# Tuning an antibody against an anti-sigma factor antagonist

The target was an anti-sigma factor antagonist from unclassified Acidobacteriota.

Target sequence: MAQPRLELEKLAGSDGDRLILGLKGPLSVETVPNFIQTVRPERAAHLILEMSGVSFLDSAGVGALVQLFVHRRNKGQTFALAGLTHQGSAIIQVAGLRKLFPTYASSEEALASGNH

Starting antibody Fv, numbered sequentially along its heavy (H:) and light (L:) chains: VH: QVQLQQSDAELVKPGASVKISCKASGYTITGDNAHWVKQKPEQGLEWIGYIFPLIGTTKYNEKFKGKATLTADKSSSTAYMQLNSLTSEDSAVYFCKMFFLHYWGQGTTLTVSS VL: DIVMTQSQKFMSTSLGNRVSVTCKASQNVDNIFAWFQQKPGQSPKTLIYSASTRHSGVPDRFTGSGSGTDFTLTINNVQSEDLAEYFCQQYYKFPLTFGGGTKLEIK

The two are predicted to dock like this:
């Protein structure tokens, strides 16, 4: 049975400070459970999700991003998105999430914003 | 199971105000947006606006600015829509809808009658 | 504002048939699009979101297809309980807008 797959890959970062996770595949109702299971335990102080490989983001996926943000905020940890596709940017905007957490055009821009 | 329970039907006079409630139950709160929709017979569905209770932000359809005011109470998982300066054009069924979960309330019928 | 057009206001079919309801957006809405069913005297019920994803509890005889500007809801093996009005919606850009509806009759 073919199931949608979401792959997560560490792109940059060190434990306990900043981490960039690259996502490839849909972030949708079928992939959200694995996404949450993988990302929720993450202990980095600053998490950036690189989303250029996510060409399909649905309402379940958006809800998962909110859930992850709340979880991390409750632990004093930050959460941001980078590299949203056109489709991803549209749904993030109408969901009101640009007012909830930062979104960057690229992971390079996100890193530059977080550096001192 | 997710349920959105709206307040009872209202019969009011022109010029009055009314406050319609929408209470969410049967699920873990996930920080969803509460949207409001107007339905008049023969005229279809119109989007009024939303409130994001997690951070208190709102967005309104320009047609309803000044007519509708959206608020929420996170502790009771309840969203509210107040409609002001009522006229017969406000007579309709009003629905709340969750944006991420895509569930609809049962509707609240408002009748504005002289 | 994005105008959502359902050119067929009424459709008639028989039990067991296949019927297609169409919706056209005045501009690109990607797949950020939904179908709702409203039975007489009831609130709308979400059938399809993200253009093709069935909502929880929706039978697999309902399928959504299309992206961009042209969308189709297909009902296979039409049942008596499918007597309803069907609305499309874009939620791509504010204000969110709905189609005018298509009433399905079962003869």
């Amino acid at each position: 049975m073919a199931q949608p797959r979401l792959e997560l890959e560490k792109l940059a970062g060190s434990d306990g400070d900043r981490l960039i996770l690259g996502l490839k595949g849909p972030l949708s109702v079928e992939t959200v459970p694995n996404f949450i299971q993988t990302v929720r335990p993450e202990r980095a102080a600053h998490l950036i999700l690189e989303m250029s490989g996510v060409s399909f983001l649905d309402s379940a996926g958006v809800g998962a991003l909110v859930q992850l943000f709340v979880h991390r905020r409750n632990k004093g940890q930050t959460f941001a998105l980078a590299g949203l596709t056109h489709q991803g940017s549209a749904i993030i905007q109408v969901a009101g999430l640009r007012k909830l957490f930062p979104t960057y055009a690229s992971s390079e821009e996100a890193l530059a914003s977080g550096n001192h | 199971q997710v349920q959105l329970q709206q307040s009872d039907a209202e019969l009011v006079k022109p010029g009055a105000s009314v406050k319609i409630s929408c209470k969410a139950s049967g699920y873990t709160i996930t920080g969803d947006n509460a949207h409001w929709v107007k339905q008049k017979p023969e005229q279809g569905l119109e989007w009024i606006g939303y409130i994001f209770p997690l951070i208190g932000t709102t967005k309104y359809n320009e047609k309803f600015k000044g007519k509708a005011t959206l608020t929420a109470d996170k502790s009771s998982s309840t969203a509210y829509m107040q409609l002001n300066s009522l006229t017969s054009e406000d007579s309709a069924v009003y629905f709340c809808k969750m944006f991420f979960l895509h569930y609809w309330g049962q509707g609240t019928t408002l009748t504005v009658s002289s | 504002d994005i105008v959502m057009t359902q050119s067929q206001k009424f459709m008639s079919t028989s039990l067991g048939n296949r019927v297609s309801v169409t919706c056209k957006a005045s501009q690109n809405v990607d797949n950020i699009f939904a179908w709702f069913q409203q039975k007489p005297g009831q609130s709308p019920k979400t059938l399809i979101y993200s253009a093709s994803t069935r909502h929880s509890g929706v039978p697999d005889r309902f399928t959504g297809s299309g992206s961009g500007t042209d969308f189709t809801l297909t009902i296979n093996n039409v049942q008596s309980e499918d007597l309803a009005e069907y609305f499309c919606q874009q939620y791509y850009k504010f204000p969110l807008t709905f189609g005018g509806g298509t009433k399905l009759e079962i003869k």

All structures and outcomes here came from comparing computer predictions, and none was measured.

## Step 1: H:N33V

H:N33V was expected to weaken the complex. In CDR-H1, the asparagine had hydrogen-bonded to the backbone of target A95 (target residues carry no prefix). Valine has no polar side-chain atoms and only grazed A95, so the lost bond was the likely cost. The starting design remained the running best.

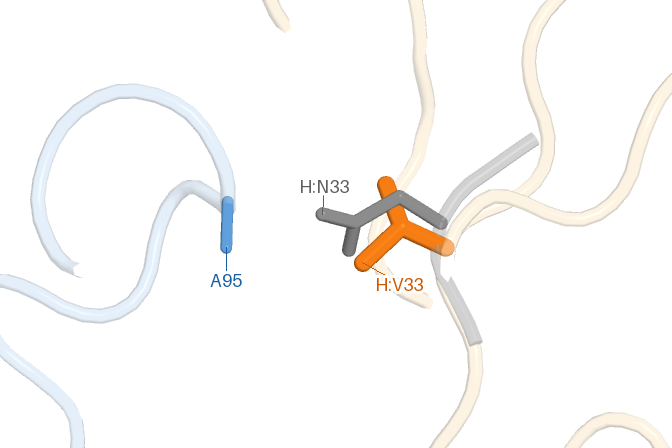
H:N33V beside target A95, with the old side chain in gray, the new one in orange and the target in blue. In every panel, a dashed line is a polar contact in that particular model; a bond that most other predictions lack is treated as absent in the text.

## Step 2: L:D30E/L:Y49S/L:Y91W

With L:D30E/L:Y49S/L:Y91W, predicted affinity rose. In CDR-L1, the longer glutamate kept aspartate's packing against Q87 and added a hydrogen bond to H86. In CDR-L3, L:Y91 had only brushed I91 and V94, whereas the larger tryptophan rested against S59. The framework replacement L:Y49S gave up a contact with D58, and H:F100 traded packing on A95 for packing on S59.

Extra reach at positions 30 and 91 may have helped, but no replacement was tested alone. All three were carried forward as the running best.

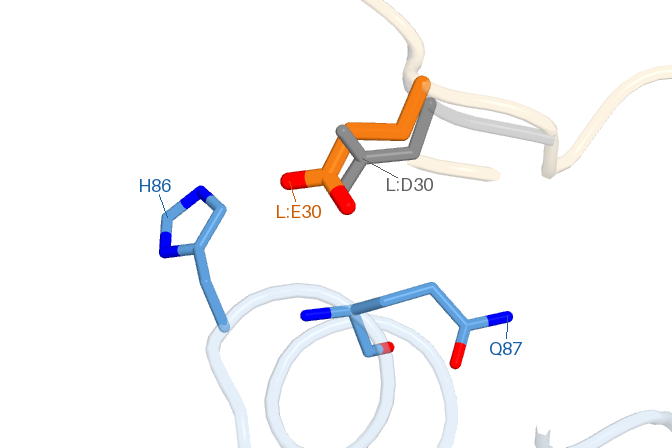
L:D30E with target H86 and Q87.

## Step 3: H:F52S/H:L54F/H:L101F

The computed consequence of H:F52S/H:L54F/H:L101F was much weaker binding. In CDR-H2, H:F52 had lain against V66, L97 and L100, and H:L54 against F69, V70 and L100. H:L101, in CDR-H3, had just reached A60.

The variant could not be placed reliably on the target. Serine would leave a greasy patch uncovered, and the two new rings might crowd their neighbors, but these effects could not be separated.

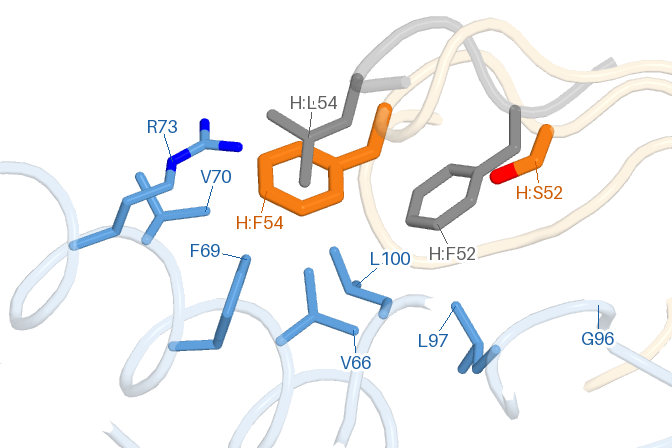
H:L54F and H:F52S with target V66, F69, V70, R73, G96, L97 and L100.

## Step 4: H:Y50S/H:H102F/L:F94L

Modelled with H:Y50S/H:H102F/L:F94L, the binder fell far short of the running best and had no dependable binding geometry. H:Y50 in CDR-H2 had skimmed V94, A95 and G96, H:H102 in CDR-H3 had hydrogen-bonded to S59, and L:F94 in CDR-L3 had packed against V94. Phenylalanine cannot make histidine's bond, and the other two replacements removed rings near V94. Any of these could have contributed.

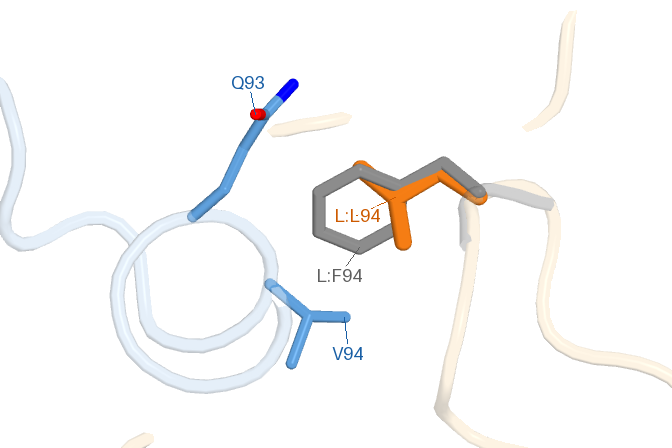
L:F94L near target Q93 and V94, overlaid on the earlier design's pose.

## Step 5: H:F100A

H:F100A was expected to weaken the complex severely. This CDR-H3 phenylalanine had covered S59, V62, G63 and V66 on a target helix, while its backbone hydrogen-bonded to S59. Glycine's lack of a side chain lets a flat ring lie close to a helix, and alanine's methyl probably could not fill that space. No convincing complex emerged.

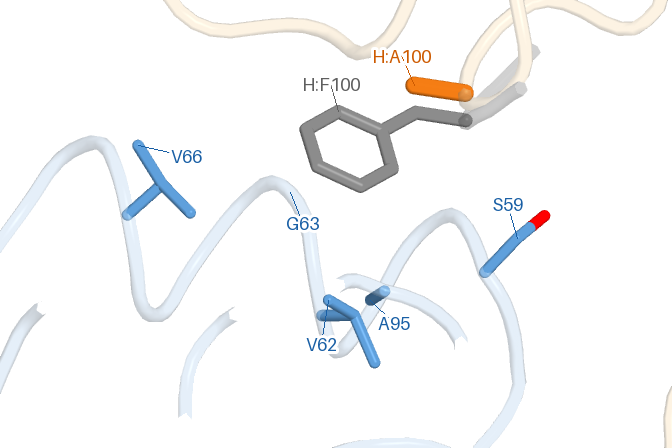
H:F100A with target S59, V62, G63, V66 and A95, overlaid on the earlier design's pose.

## Step 6: H:Y50W

When the binder carried H:Y50W, its predicted affinity fell. Where tyrosine had lightly touched V94, A95 and G96, tryptophan hydrogen-bonded to the V94 backbone and packed against G96. The contacts looked richer and so did not explain the decline.

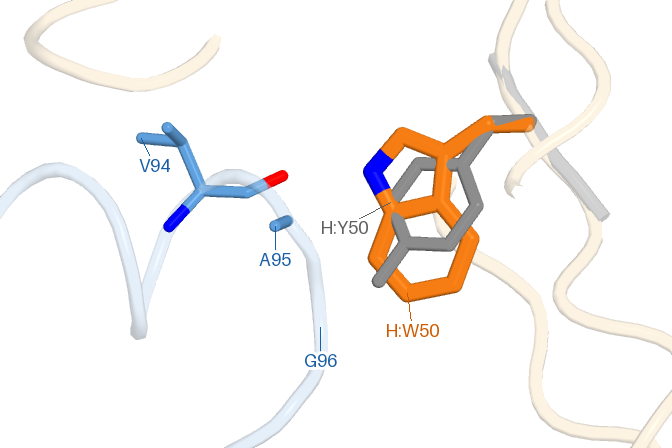
H:Y50W with target V94, A95 and G96.

## Step 7: L:L96E

The predicted result of L:L96E was a large loss of binding, with the antibody's placement left uncertain. This CDR-L3 leucine had made only a glancing contact with V94. Glutamate may have put a charge in nonpolar surroundings, where shedding water is costly, or disturbed the loop itself.

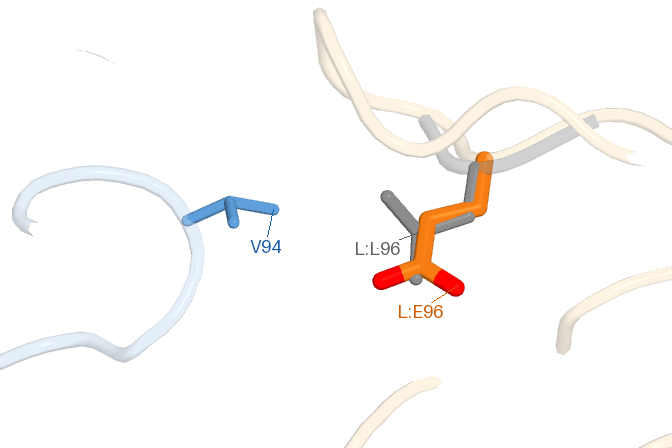
L:L96E near target V94, overlaid on the earlier design's pose.

## Step 8: H:F100N

In the modelling, H:F100N performed far below the running best and yielded no trustworthy complex. Asparagine is larger than alanine, but its polar amide is a poor substitute for a ring against V62, G63 and V66. Both replacements could in principle keep the backbone bond to S59, which suggested that the broad hydrophobic side chain was what mattered.

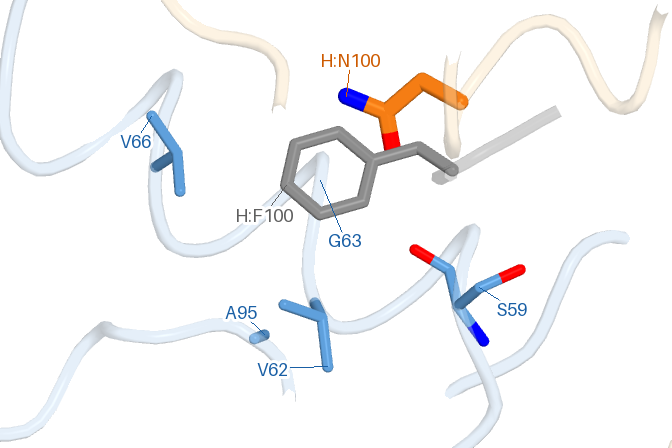
H:F100N with target S59, V62, G63, V66 and A95, overlaid on the earlier design's pose.

## Step 9: H:Y50R/L:T53A/L:Y92H

H:Y50R/L:T53A/L:Y92H was expected to leave the complex much weaker. Arginine brought a charge to the position beside V94, A95 and G96, and alanine shortened a CDR-L2 residue that had grazed F56. Histidine replaced a CDR-L3 tyrosine that had hydrogen-bonded to H86 and leaned on A90, and it may have been too short to do the same. With three changes and no reliable structure, the cause stayed open.

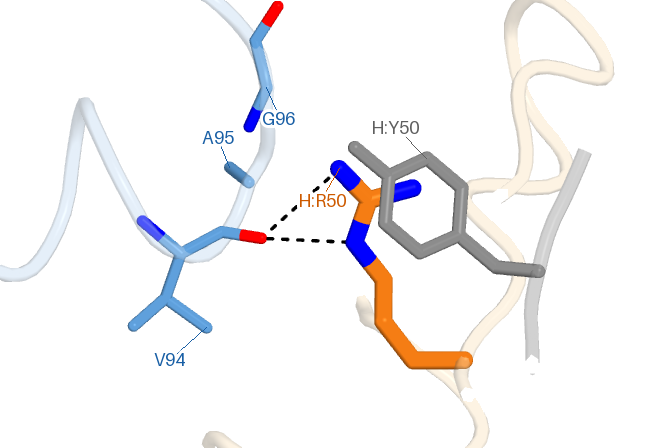
H:Y50R with target V94, A95 and G96.

## Step 10: H:N33L

With H:N33L, predicted affinity dropped sharply, and the binder found no well-defined position. Leucine is close to asparagine in size but cannot hydrogen-bond to the A95 backbone through its side chain. Together with valine in step 1, this pointed to a need for a polar group here.

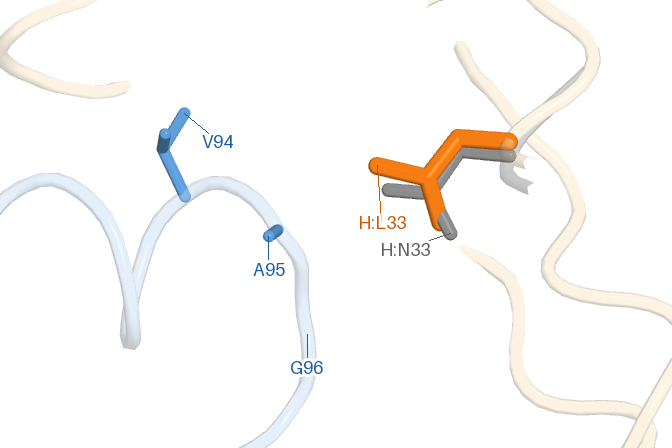
H:N33L with target V94, A95 and G96, overlaid on the earlier design's pose.

## Step 11: H:F52L

The computed effect of H:F52L was greatly weakened binding, without a credible docked arrangement. Leucine kept the position hydrophobic, but it is smaller and branched. Spanning V66, L97 and L100 apparently took the reach or flat shape of phenylalanine.

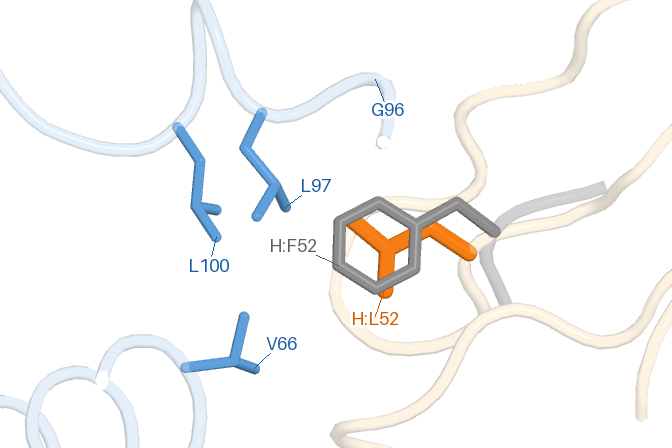
H:F52L with target V66, G96, L97 and L100.

## Step 12: H:G31L/H:F100W/H:H102Q

Assessed by prediction, H:G31L/H:F100W/H:H102Q trailed the running best by a wide margin. In CDR-H1, leucine added only a faint touch on V70 to glycine's faint touch on V66. Tryptophan kept phenylalanine's packing partners and reached A95 and L97 too, but the backbone hydrogen bond to S59 was gone. Glutamine also lost histidine's bond to S59.

Losing both bonds plausibly outweighed the extra packing, though no single replacement could be blamed.

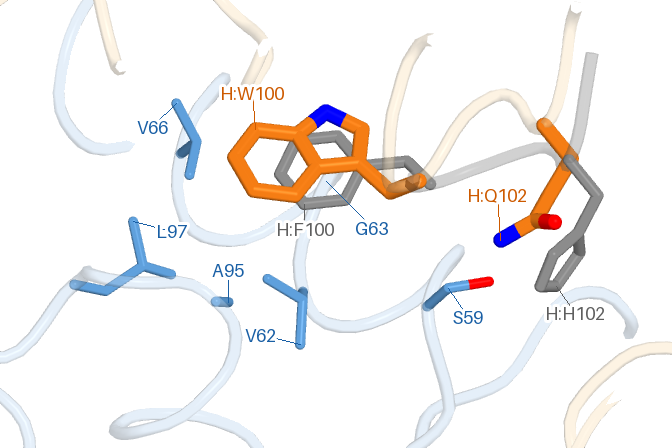
H:F100W and H:H102Q with target S59, V62, G63, V66, A95 and L97.

## Step 13: H:L54N/H:I55G/L:Y92G

H:L54N/H:I55G/L:Y92G was expected to weaken the complex greatly, and its geometry could not be pinned down. Asparagine made position 54 polar opposite F69, V70 and L100. One glycine removed the CDR-H2 side chain that had packed against K99 and L100, and the other removed the tyrosine serving H86 and A90. Stripping two separate patches, perhaps while loosening both loops, could account for the result.

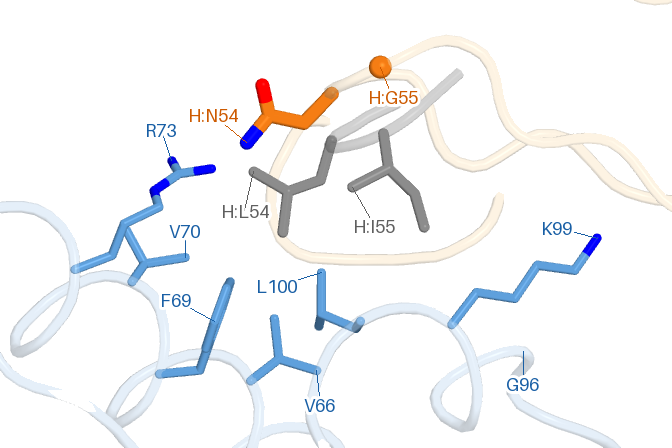
H:L54N and H:I55G with target V66, F69, V70, R73, G96, K99 and L100, overlaid on the earlier design's pose.

## Step 14: H:Y50M

Given H:Y50M, the binder's predicted affinity fell steeply. Methionine held no consistent contact where tyrosine had skimmed V94, A95 and G96, and L:W91 lost its packing against S59. That knock-on change hinted that tyrosine helped organize the binding site. Tryptophan had cost less, so a ring may have done part of that job.

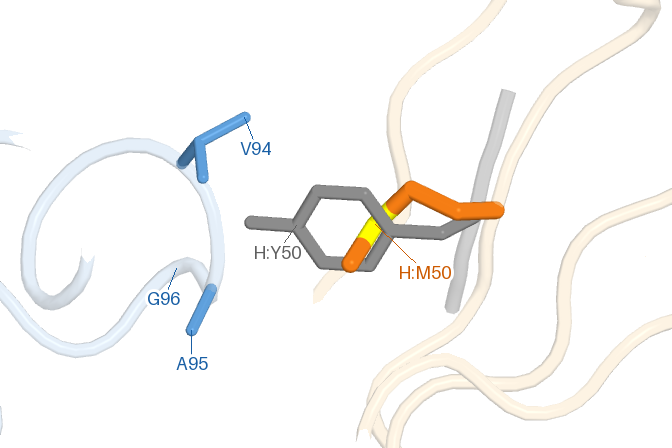
H:Y50M with target V94, A95 and G96.

## Step 15: H:F52N

The modelled consequence of H:F52N was far weaker binding and an unresolved complex. A short polar amide offers little to V66, L97 and L100. Like leucine, and like serine in its combination, it lacked the ring that seemed to suit this patch.

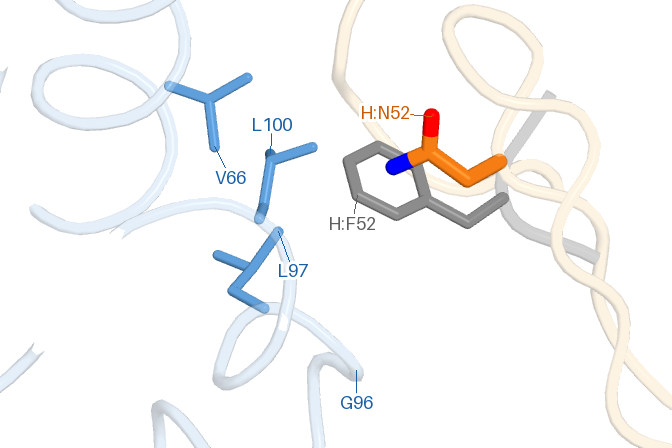
H:F52N with target V66, G96, L97 and L100.

## Step 16: L:N31Y

With L:N31Y, the binder was predicted to outperform the running best. The CDR-L1 asparagine had packed against F56 and hydrogen-bonded to Q87. Tyrosine packed against F56, Q87 and I91 and hydrogen-bonded to the backbone of S55 and L57. Meanwhile, L:E30 switched its hydrogen bond from H86 to Q87.

Tyrosine probably suited this spot because its ring covered nonpolar surface while its hydroxyl reached the loop's backbone. The replacement was kept.

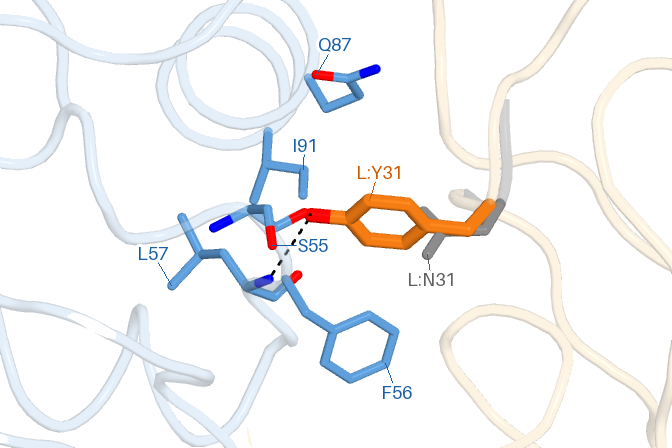
L:N31Y with target S55, F56, L57, Q87 and I91.

## The best design

The overall best carried L:D30E/L:N31Y/L:Y49S/L:Y91W and an unchanged heavy chain. It was predicted to bind better than the start, with a confidently modelled interface in which L:W91 now packed against D58 and I91.

Its sequence: VH: QVQLQQSDAELVKPGASVKISCKASGYTITGDNAHWVKQKPEQGLEWIGYIFPLIGTTKYNEKFKGKATLTADKSSSTAYMQLNSLTSEDSAVYFCKMFFLHYWGQGTTLTVSS VL: DIVMTQSQKFMSTSLGNRVSVTCKASQNVEYIFAWFQQKPGQSPKTLISSASTRHSGVPDRFTGSGSGTDFTLTINNVQSEDLAEYFCQQWYKFPLTFGGGTKLEIK

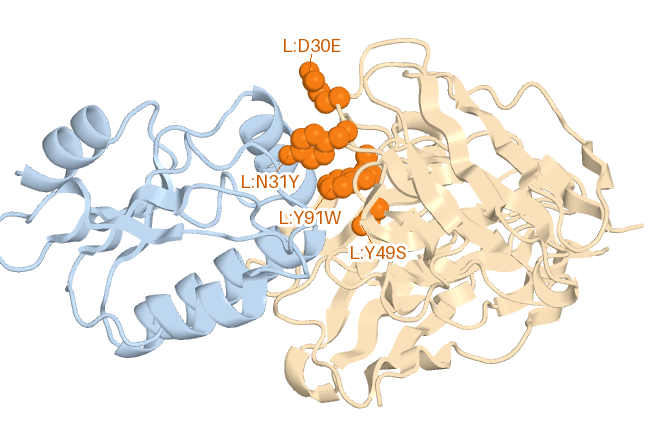
The whole final complex, with the target in pale blue, the binder in pale orange and side chains that differ from the start as orange spheres.

## What this target wants

The predictions favored phenylalanine at H:100, over V62, G63 and V66, and at H:52, against V66, L97 and L100. They also favored asparagine at H:33 for the A95 backbone, and tyrosine at H:50 and leucine at L:96 despite their light contacts.

On the light chain, the clearest predicted gain was tyrosine at L:31, pairing ring packing with backbone hydrogen bonds. L:E30, L:S49 and L:W91 were supported only as a set. Hydrophobic H:L54, H:I55 and L:F94, and the hydrogen-bonding H:H102 and L:Y92, also looked worth keeping, although they were only changed in combinations.

The predictions argued against shrinking the two heavy-chain phenylalanines or making them polar, putting a nonpolar residue at H:33, placing a negative charge at L:96, and giving up the hydrogen bonds to S59. Adding bulk just to gain contacts was no guarantee of better predicted binding.